# Mutating a nanobody against a phage tail assembly protein

Target sequence: MEEIESKVPKLEIDAKNRIVEQTKEIPLIVNGKKTMITIRKLSTGVRNKIRSECSKTTILGGQPQVKVDELEIQEKILAKAIVKAPFEISVEGIKSLPCEVTDYIFEAYTLFAEPTLKKNLE

Starting nanobody sequence: QVQLVESGGGSAQPGGSLRLSCAVSGSSFFIFLMGWFRQAPGKQRELVARISRSGKKKNYADSVKGRFTISRDNGWNTVYLQSNSLKPEDSAVYYCNVNAFHFGDFLLAYYWGQGTQVTVSS

Folding the sequences together gives this model.
Amino acid sequence: MEEIESKVPKLEIDAKNRIVEQTKEIPLIVNGKKTMITIRKLSTGVRNKIRSECSKTTILGGQPQVKVDELEIQEKILAKAIVKAPFEISVEGIKSLPCEVTDYIFEAYTLFAEPTLKKNLE
Amino acid sequence: QVQLVESGGGSAQPGGSLRLSCAVSGSSFFIFLMGWFRQAPGKQRELVARISRSGKKKNYADSVKGRFTISRDNGWNTVYLQSNSLKPEDSAVYYCNVNAFHFGDFLLAYYWGQGTQVTVSS
Repeated sequence: MEEIESKVPKLEIDAKNRIVEQTKEIPLIVNGKKTMITIRKLSTGVRNKIRSECSKTTILGGQPQVKVDELEIQEKILAKAIVKAPFEISVEGIKSLPCEVTDYIFEAYTLFAEPTLKKNLE
Repeated sequence: QVQLVESGGGSAQPGGSLRLSCAVSGSSFFIFLMGWFRQAPGKQRELVARISRSGKKKNYADSVKGRFTISRDNGWNTVYLQSNSLKPEDSAVYYCNVNAFHFGDFLLAYYWGQGTQVTVSS
């Protein structure tokens, strides 16, 4: 049984009552050398805007269907979440990365920044 | 909605082989990890093998190393467990497990299959 305490989110506020941006460094091997990429948690506003921009309504069989563009979401999330990296930090820069690199960074971001739905089987 | 369909279970003789499959279907998800757990009567569910999205990181329980091989097909979102040199102690219900990020809800979730029985006769 998972404890509620493990899911209590943390908020950091500085001495001027401003929200402190939460970041994490993750490793990437670049040209044979370990390099650190810095990622951050996204604000609610940024996340909501990305979700809205990447959601499209289409008509299929006379019925509206809401579909999300998963690759566009992934790219926009990373373009906003990466703070420091040895490559261009933009949607275009993310698109030019090998898929395995993009997937690795995205996994690290989601584990760091997004809530977990626990116990969908018990 | 993520759905998992397991197949390939059944009966085998000692020394025999079975190939388990788990197909993951649904939309709006990004799978980080796929794997197999097993549970024999009266015992706790234990990890058998898991594989990262890229296929480059694989983990095996000590009891199956050298005999079981995990693999995945990203085109069909399918994970396989090739189970060779089967022993009576491998008899258990085998469960597929998937860790995924859902793009629509922006959350991580664990998904489990219903299980498939593997029985190795003595």

The target is a phage tail assembly protein, or possibly one domain of it, from a marine sediment metagenome. All structures and binding effects here are predicted by computation, and none is measured in a laboratory. Residues are numbered sequentially along each chain, with no antibody numbering scheme.

The site is largely helical. It mixes the target's nonpolar I50, I73, I77, F106 and L111 with its polar or charged R47, R51, E70, Q74, D103, E107 and T110. A strand (V66 to V68) and a loop (E114 to L117) complete it. Both chains have an F106.

Each variant is made from, and compared with, the working design, which at first is the starting nanobody.

## Variant 1: F29Y

F29Y leaves predicted binding about the same and is not kept. This CDR1 residue only grazes target E70 with either ring, so the added hydroxyl probably has little to engage.

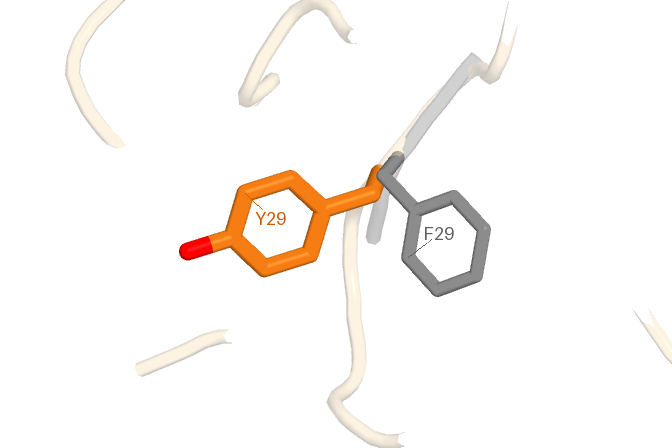
F29Y, with the old side chain gray and the new one orange; target residues, blue in close-ups, are too distant to be drawn here. These views use one predicted model apiece and draw its polar contacts as dashes; a bond that most other predictions lack is treated as absent in the text.

## Variant 2: F101N/F106L

F101N/F106L is predicted to diminish binding greatly and is discarded. In the working design's CDR3, F101 rests against target F106, T110 and E114, while binder F106 lies against target R47, R51, I73, I77 and E114. The variant cannot be placed reliably on the target. Trading large rings for a small amide and a leucine probably sacrifices nonpolar packing, though the two effects cannot be separated.

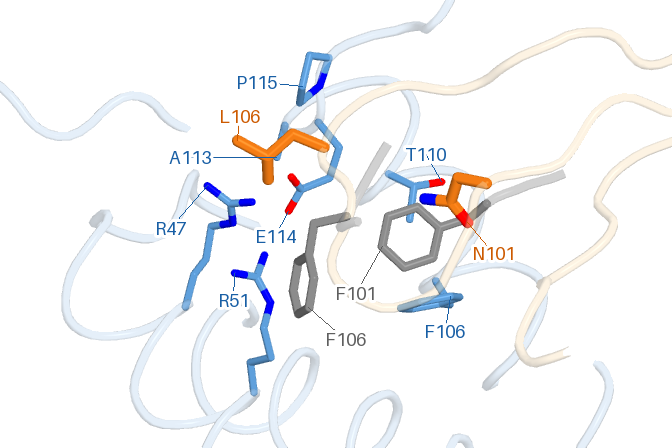
F101N/F106L laid onto the earlier design's pose, with target R47, R51, F106, T110 and E114.

## Variant 3: F30L

F30L is expected to reduce affinity, so phenylalanine stays. The CDR1 ring sits against target D103 and F106, whereas the leucine variant's binding mode is uncertain. Leucine is also hydrophobic, which suggests that the ring's size or flat shape matters here.

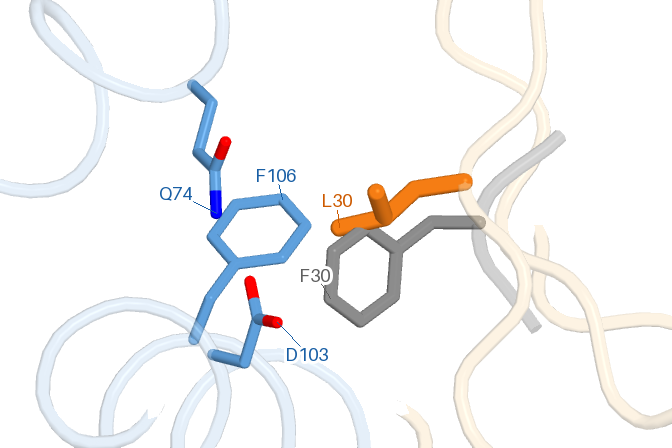
F30L beside target Q74, D103 and F106.

## Variant 4: F32Y

With F32Y, predicted affinity is essentially unchanged, and the working design stands. In CDR1, F32 contacts target F106, E107 and T110. Tyrosine keeps E107 and meets L111 instead of the others, apparently an even exchange along the same helix.

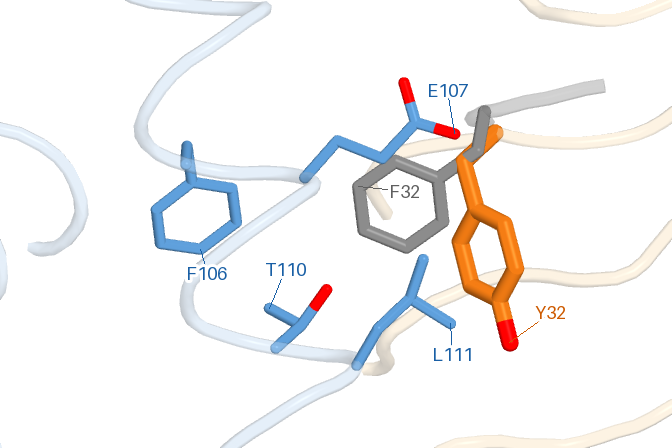
F32Y with target F106, E107, T110 and L111.

## Variant 5: F32P/F101Y

F32P/F101Y brings neither a predicted gain nor a loss and is not adopted. Binder Y101 preserves the old ring's contacts with target F106, T110 and E114, while P32 meets target E107 and L111, as tyrosine did. Elsewhere, binder S28 and L33 gain packing against target E70 and L111, respectively. Binder L107 leaves target P115 and L117, and binder L108 leaves target T110. These shifts may cancel, and position 32 seems not to need an aromatic ring.

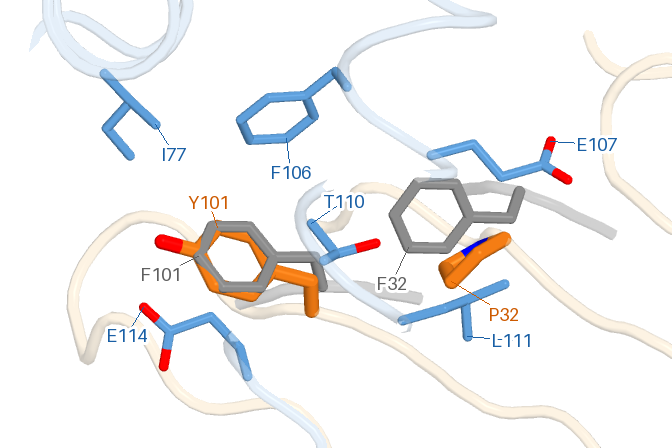
F32P/F101Y among target F106, E107, T110, L111 and E114.

## Variant 6: F30N/F101Y

A large predicted loss follows from F30N/F101Y, which is dropped. Both original rings touch target F106, and the variant has no dependable modelled position. Since F101Y is tolerated alongside F32P and F30L is unfavorable alone, the small, polar N30 is the likelier cause, although it is not tested by itself.

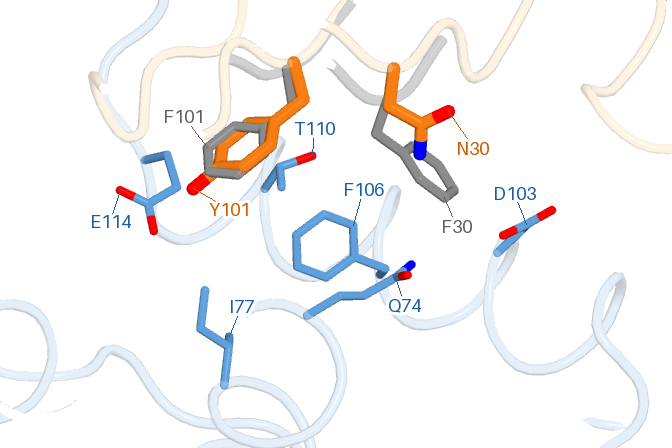
F30N/F101Y near target D103, F106, T110 and E114.

## Variant 7: G104R

G104R is predicted to boost binding and enters the working design. The CDR3 glycine makes a backbone hydrogen bond to target R51, whereas arginine lies against V68 on the target's strand. No salt bridge appears, so the benefit may come from arginine's long hydrocarbon stem reaching a nonpolar surface that glycine cannot.

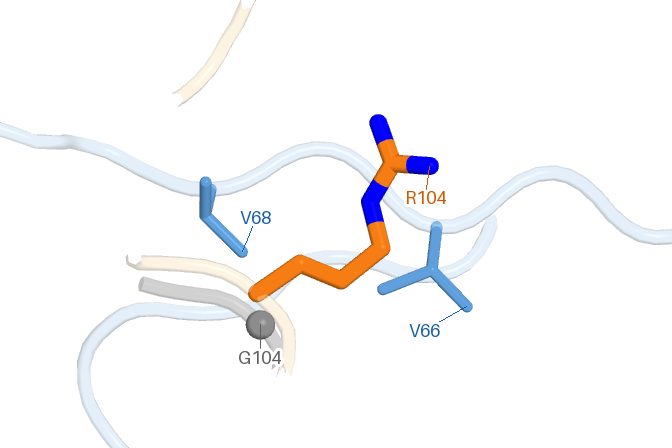
G104R beside target V66 and V68.

## Variant 8: F101M/F103N

F101M/F103N is expected to reduce affinity sharply and is set aside. Binder F103, in CDR3, nestles against target E70, I73 and F106, sharing the last with binder F101. No trustworthy arrangement emerges for the variant. A flexible methionine and a polar asparagine probably cannot reproduce this aromatic cluster.

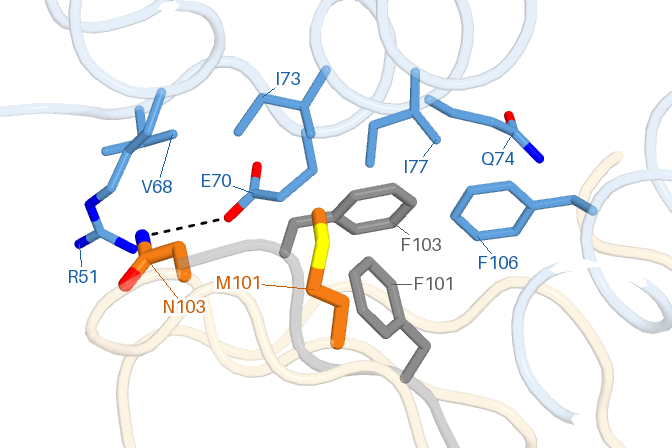
F101M/F103N with target E70, I73, Q74, I77 and F106.

## Variant 9: F32M/F101K

For F32M/F101K the predicted loss is large, and neither mutation is kept. In the working design, F32 now touches target E107 and L111, and F101 still covers target F106, T110 and E114. The variant's contacts cannot be assigned with confidence. Position 32 has tolerated quite different residues, so suspicion falls on K101, which would put a charge against the target's aromatic ring.

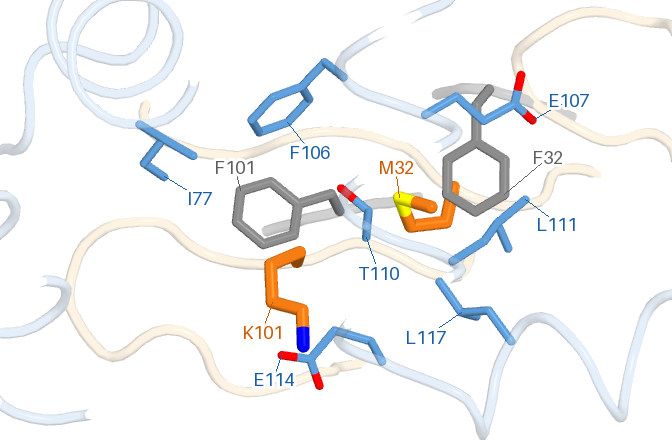
F32M/F101K near target F106, E107, T110, L111 and E114.

## Variant 10: S28K/F103L

S28K/F103L is predicted to diminish binding severely and is rejected. Binder S28, in CDR1, hydrogen-bonds to target E70, and binder F103 contacts that same glutamate along with target I73 and F106. How the variant sits is unclear. Although lysine could in principle pair with E70, it may disrupt the serine's close fit, and leucine may underfill the ring's space.

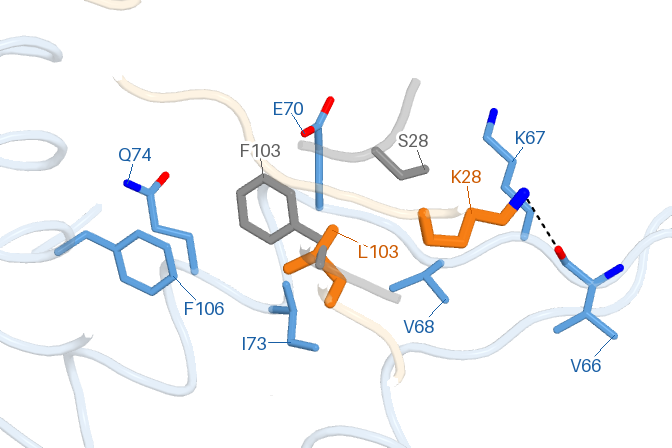
S28K/F103L with target V68, E70, I73 and F106.

## Variant 11: Y110D

Y110D gives a predicted loss, and the working design keeps its tyrosine. This CDR3 ring leans on target K119, while aspartate only brushes target K118 and K119. Binder R53 also loses its packing against target D103. The nearby lysines form no salt bridge with the aspartate, so there seems to be little to repay the lost packing.

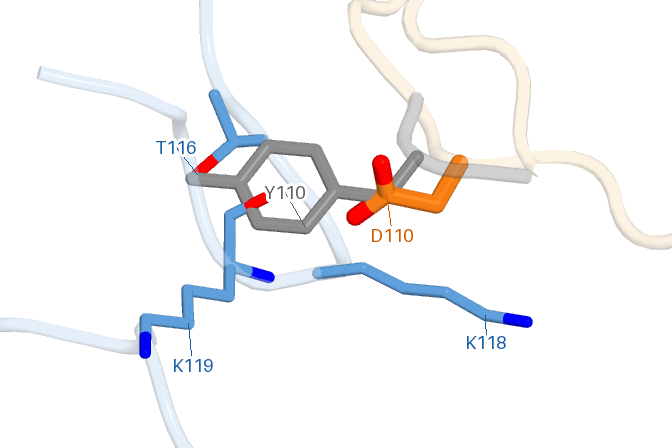
Y110D beside target T116, K118 and K119.

## Variant 12: F103H/Y110Q

F103H/Y110Q is expected to reduce affinity substantially and is not carried forward. It replaces the binder rings that meet target E70, I73 and F106 (position 103) and target K119 (position 110), and the resulting complex is too uncertain to interpret. Histidine is aromatic but smaller and more polar than phenylalanine, which may suit this patch poorly. Glutamine may add to the cost.

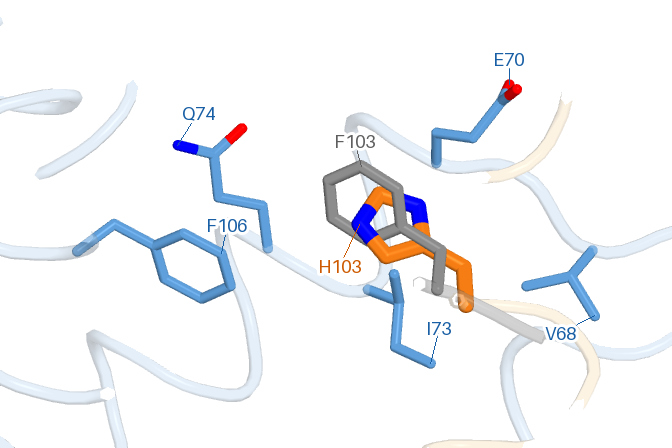
F103H among target V68, E70, I73, Q74 and F106.

## Variant 13: H102N

H102N is expected to enhance affinity and joins G104R in the working design. Neither residue at this CDR3 position holds a steady contact with the target. However, binder R104 gains a hydrogen bond to the backbone of target V66, and binder Y110 settles against target T116. The effect therefore looks indirect, perhaps through a change in the loop's preferred shape.

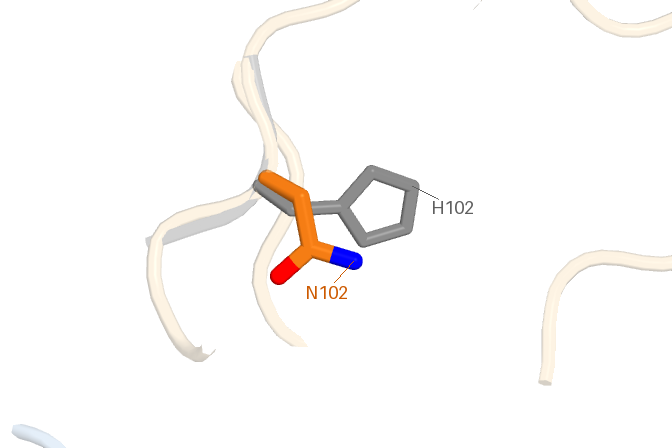
H102N, with no target residue near enough to be drawn.

## Variant 14: F32V/L33F

F32V/L33F yields a predicted gain, and both CDR1 mutations are kept. Valine maintains the contacts of F32 with target E107 and L111. Binder F33 also reaches L111, where L33 had no lasting target contact. Better coverage of this leucine may explain the result, though neither mutation is isolated. The gain comes despite losing the hydrogen bond from binder R104 to target V66 and the packing of binder L107 and L108 against target P115 and T110, respectively.

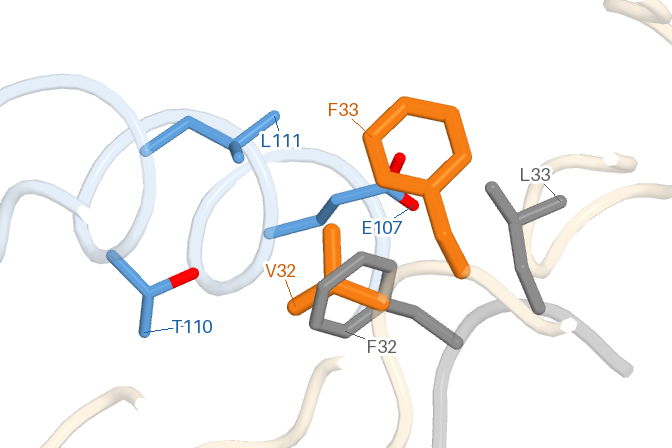
F32V/L33F beside target E107, T110 and L111.

## Variant 15: F103W/D105S

F103W/D105S is predicted to diminish binding greatly, so the working design is unchanged. Tryptophan retains the contacts with target E70, I73 and F106 and adds Q74. Binder position 105, also in CDR3, stays peripheral, skimming target R51 as aspartate and R47 as serine. These contacts do not explain the loss. The larger ring may strain the fit, or removing a negative charge near the arginines may cost attraction.

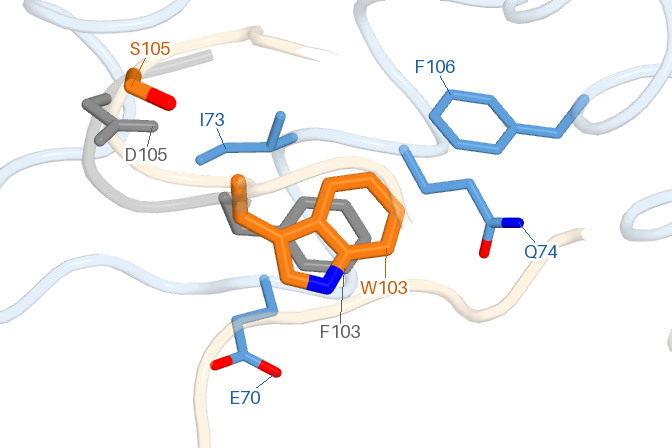
F103W/D105S with target E70, I73, Q74 and F106.

## Variant 16: Y110S

Expected affinity holds about level with Y110S, which is not adopted. Tyrosine's packing against target T116 gives way to a faint contact between serine and target I4. Meanwhile, binder L47 meets target M1, and binder R104 regains its hydrogen bond to the backbone of target V66. These additions may offset the missing ring.

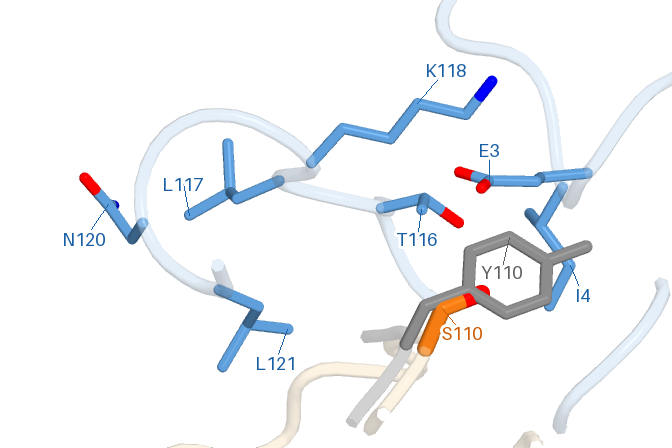
Y110S near target I4, T116, L117 and K118.

## Variant 17: L108R/Y110D

L108R/Y110D is predicted to boost binding, and the pair enters the working design. In CDR3, L108 lies against target E114 and T116. Arginine keeps those contacts, reaches target L111 and hydrogen-bonds to the backbone of target T110 and E114, while its own backbone pairs with that of target L117. Binder D110 only grazes T116, where tyrosine had packed. Elsewhere, binder F103 adds target Q74, binder R104 again bonds to target V66, and binder V32 loses target E107.

Arginine can donate hydrogen bonds to backbone carbonyls where a helix gives way to a loop, which makes it a plausible source of the gain. Y110D alone is unfavorable in an earlier design, but L108R is never tested alone, so the credit remains uncertain.

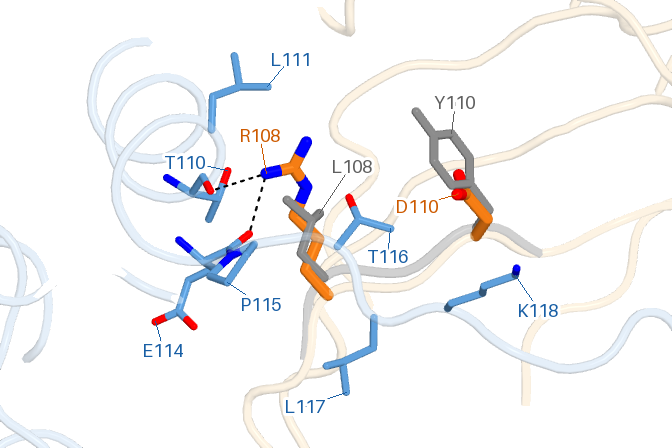
L108R/Y110D with target T110, L111, E114, T116 and L117.

## Variant 18: R53Q

R53Q is expected to reduce affinity, so arginine stays. This CDR2 residue forms a salt bridge with target D103, whereas glutamine makes only glancing contact with target D103 and E107. The shorter, neutral side chain probably forfeits the attraction to this acidic face of the helix.

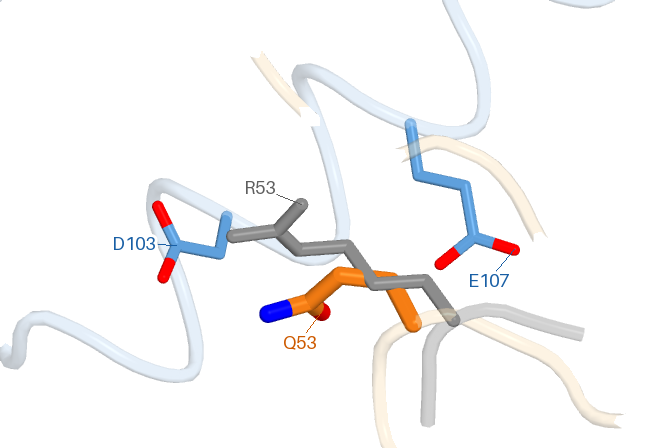
R53Q beside target D103 and E107.

## The final design

The best design overall is variant 17, which carries F32V/L33F/H102N/G104R/L108R/Y110D. It is predicted to bind far better than the starting nanobody, and its interface is modelled with confidence.

Final sequence: QVQLVESGGGSAQPGGSLRLSCAVSGSSFFIVFMGWFRQAPGKQRELVARISRSGKKKNYADSVKGRFTISRDNGWNTVYLQSNSLKPEDSAVYYCNVNAFNFRDFLRADYWGQGTQVTVSS

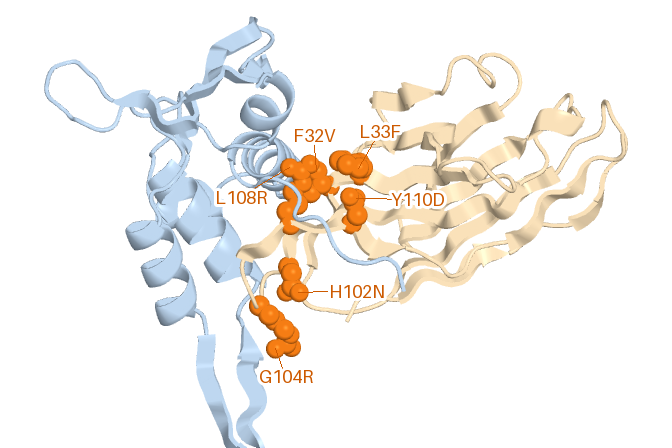
The whole final complex, with the target pale blue, the binder pale orange and the side chains that differ from the start shown as orange spheres.

## What this target wants from a binder

The predictions favor an aromatic core. Binder F30, F101 and F103 gather around target F106, while binder F106 covers target I50, R51, I73 and I77. Phenylalanine is preferred to leucine at position 30, and position 101 accepts tyrosine in one pairing. Every variant that replaces F103, even with another aromatic residue, brings a large predicted loss. Apart from F30L, this evidence comes from paired mutations, so each ring's share is inferred.

Around the core, the predictions favor arginines in distinct roles. Binder R53 pairs with target D103, R104 reaches the target strand at V66 and V68, and R108, introduced with D110, bonds to the target backbone at T110 and E114. Valine at binder position 32 with phenylalanine at 33 suits target L111, and asparagine at 102 appears to help indirectly. Binder S28 and N99 supply hydrogen bonds to target E70 and T116, respectively.

Binder positions 29 and 32 allow some variation, and the preference at 110 seems to depend on the surrounding sequence. The predictions argue against putting small, aliphatic or charged side chains in place of the core rings, neutralizing R53, or counting on a nearby opposite charge to make up for lost packing.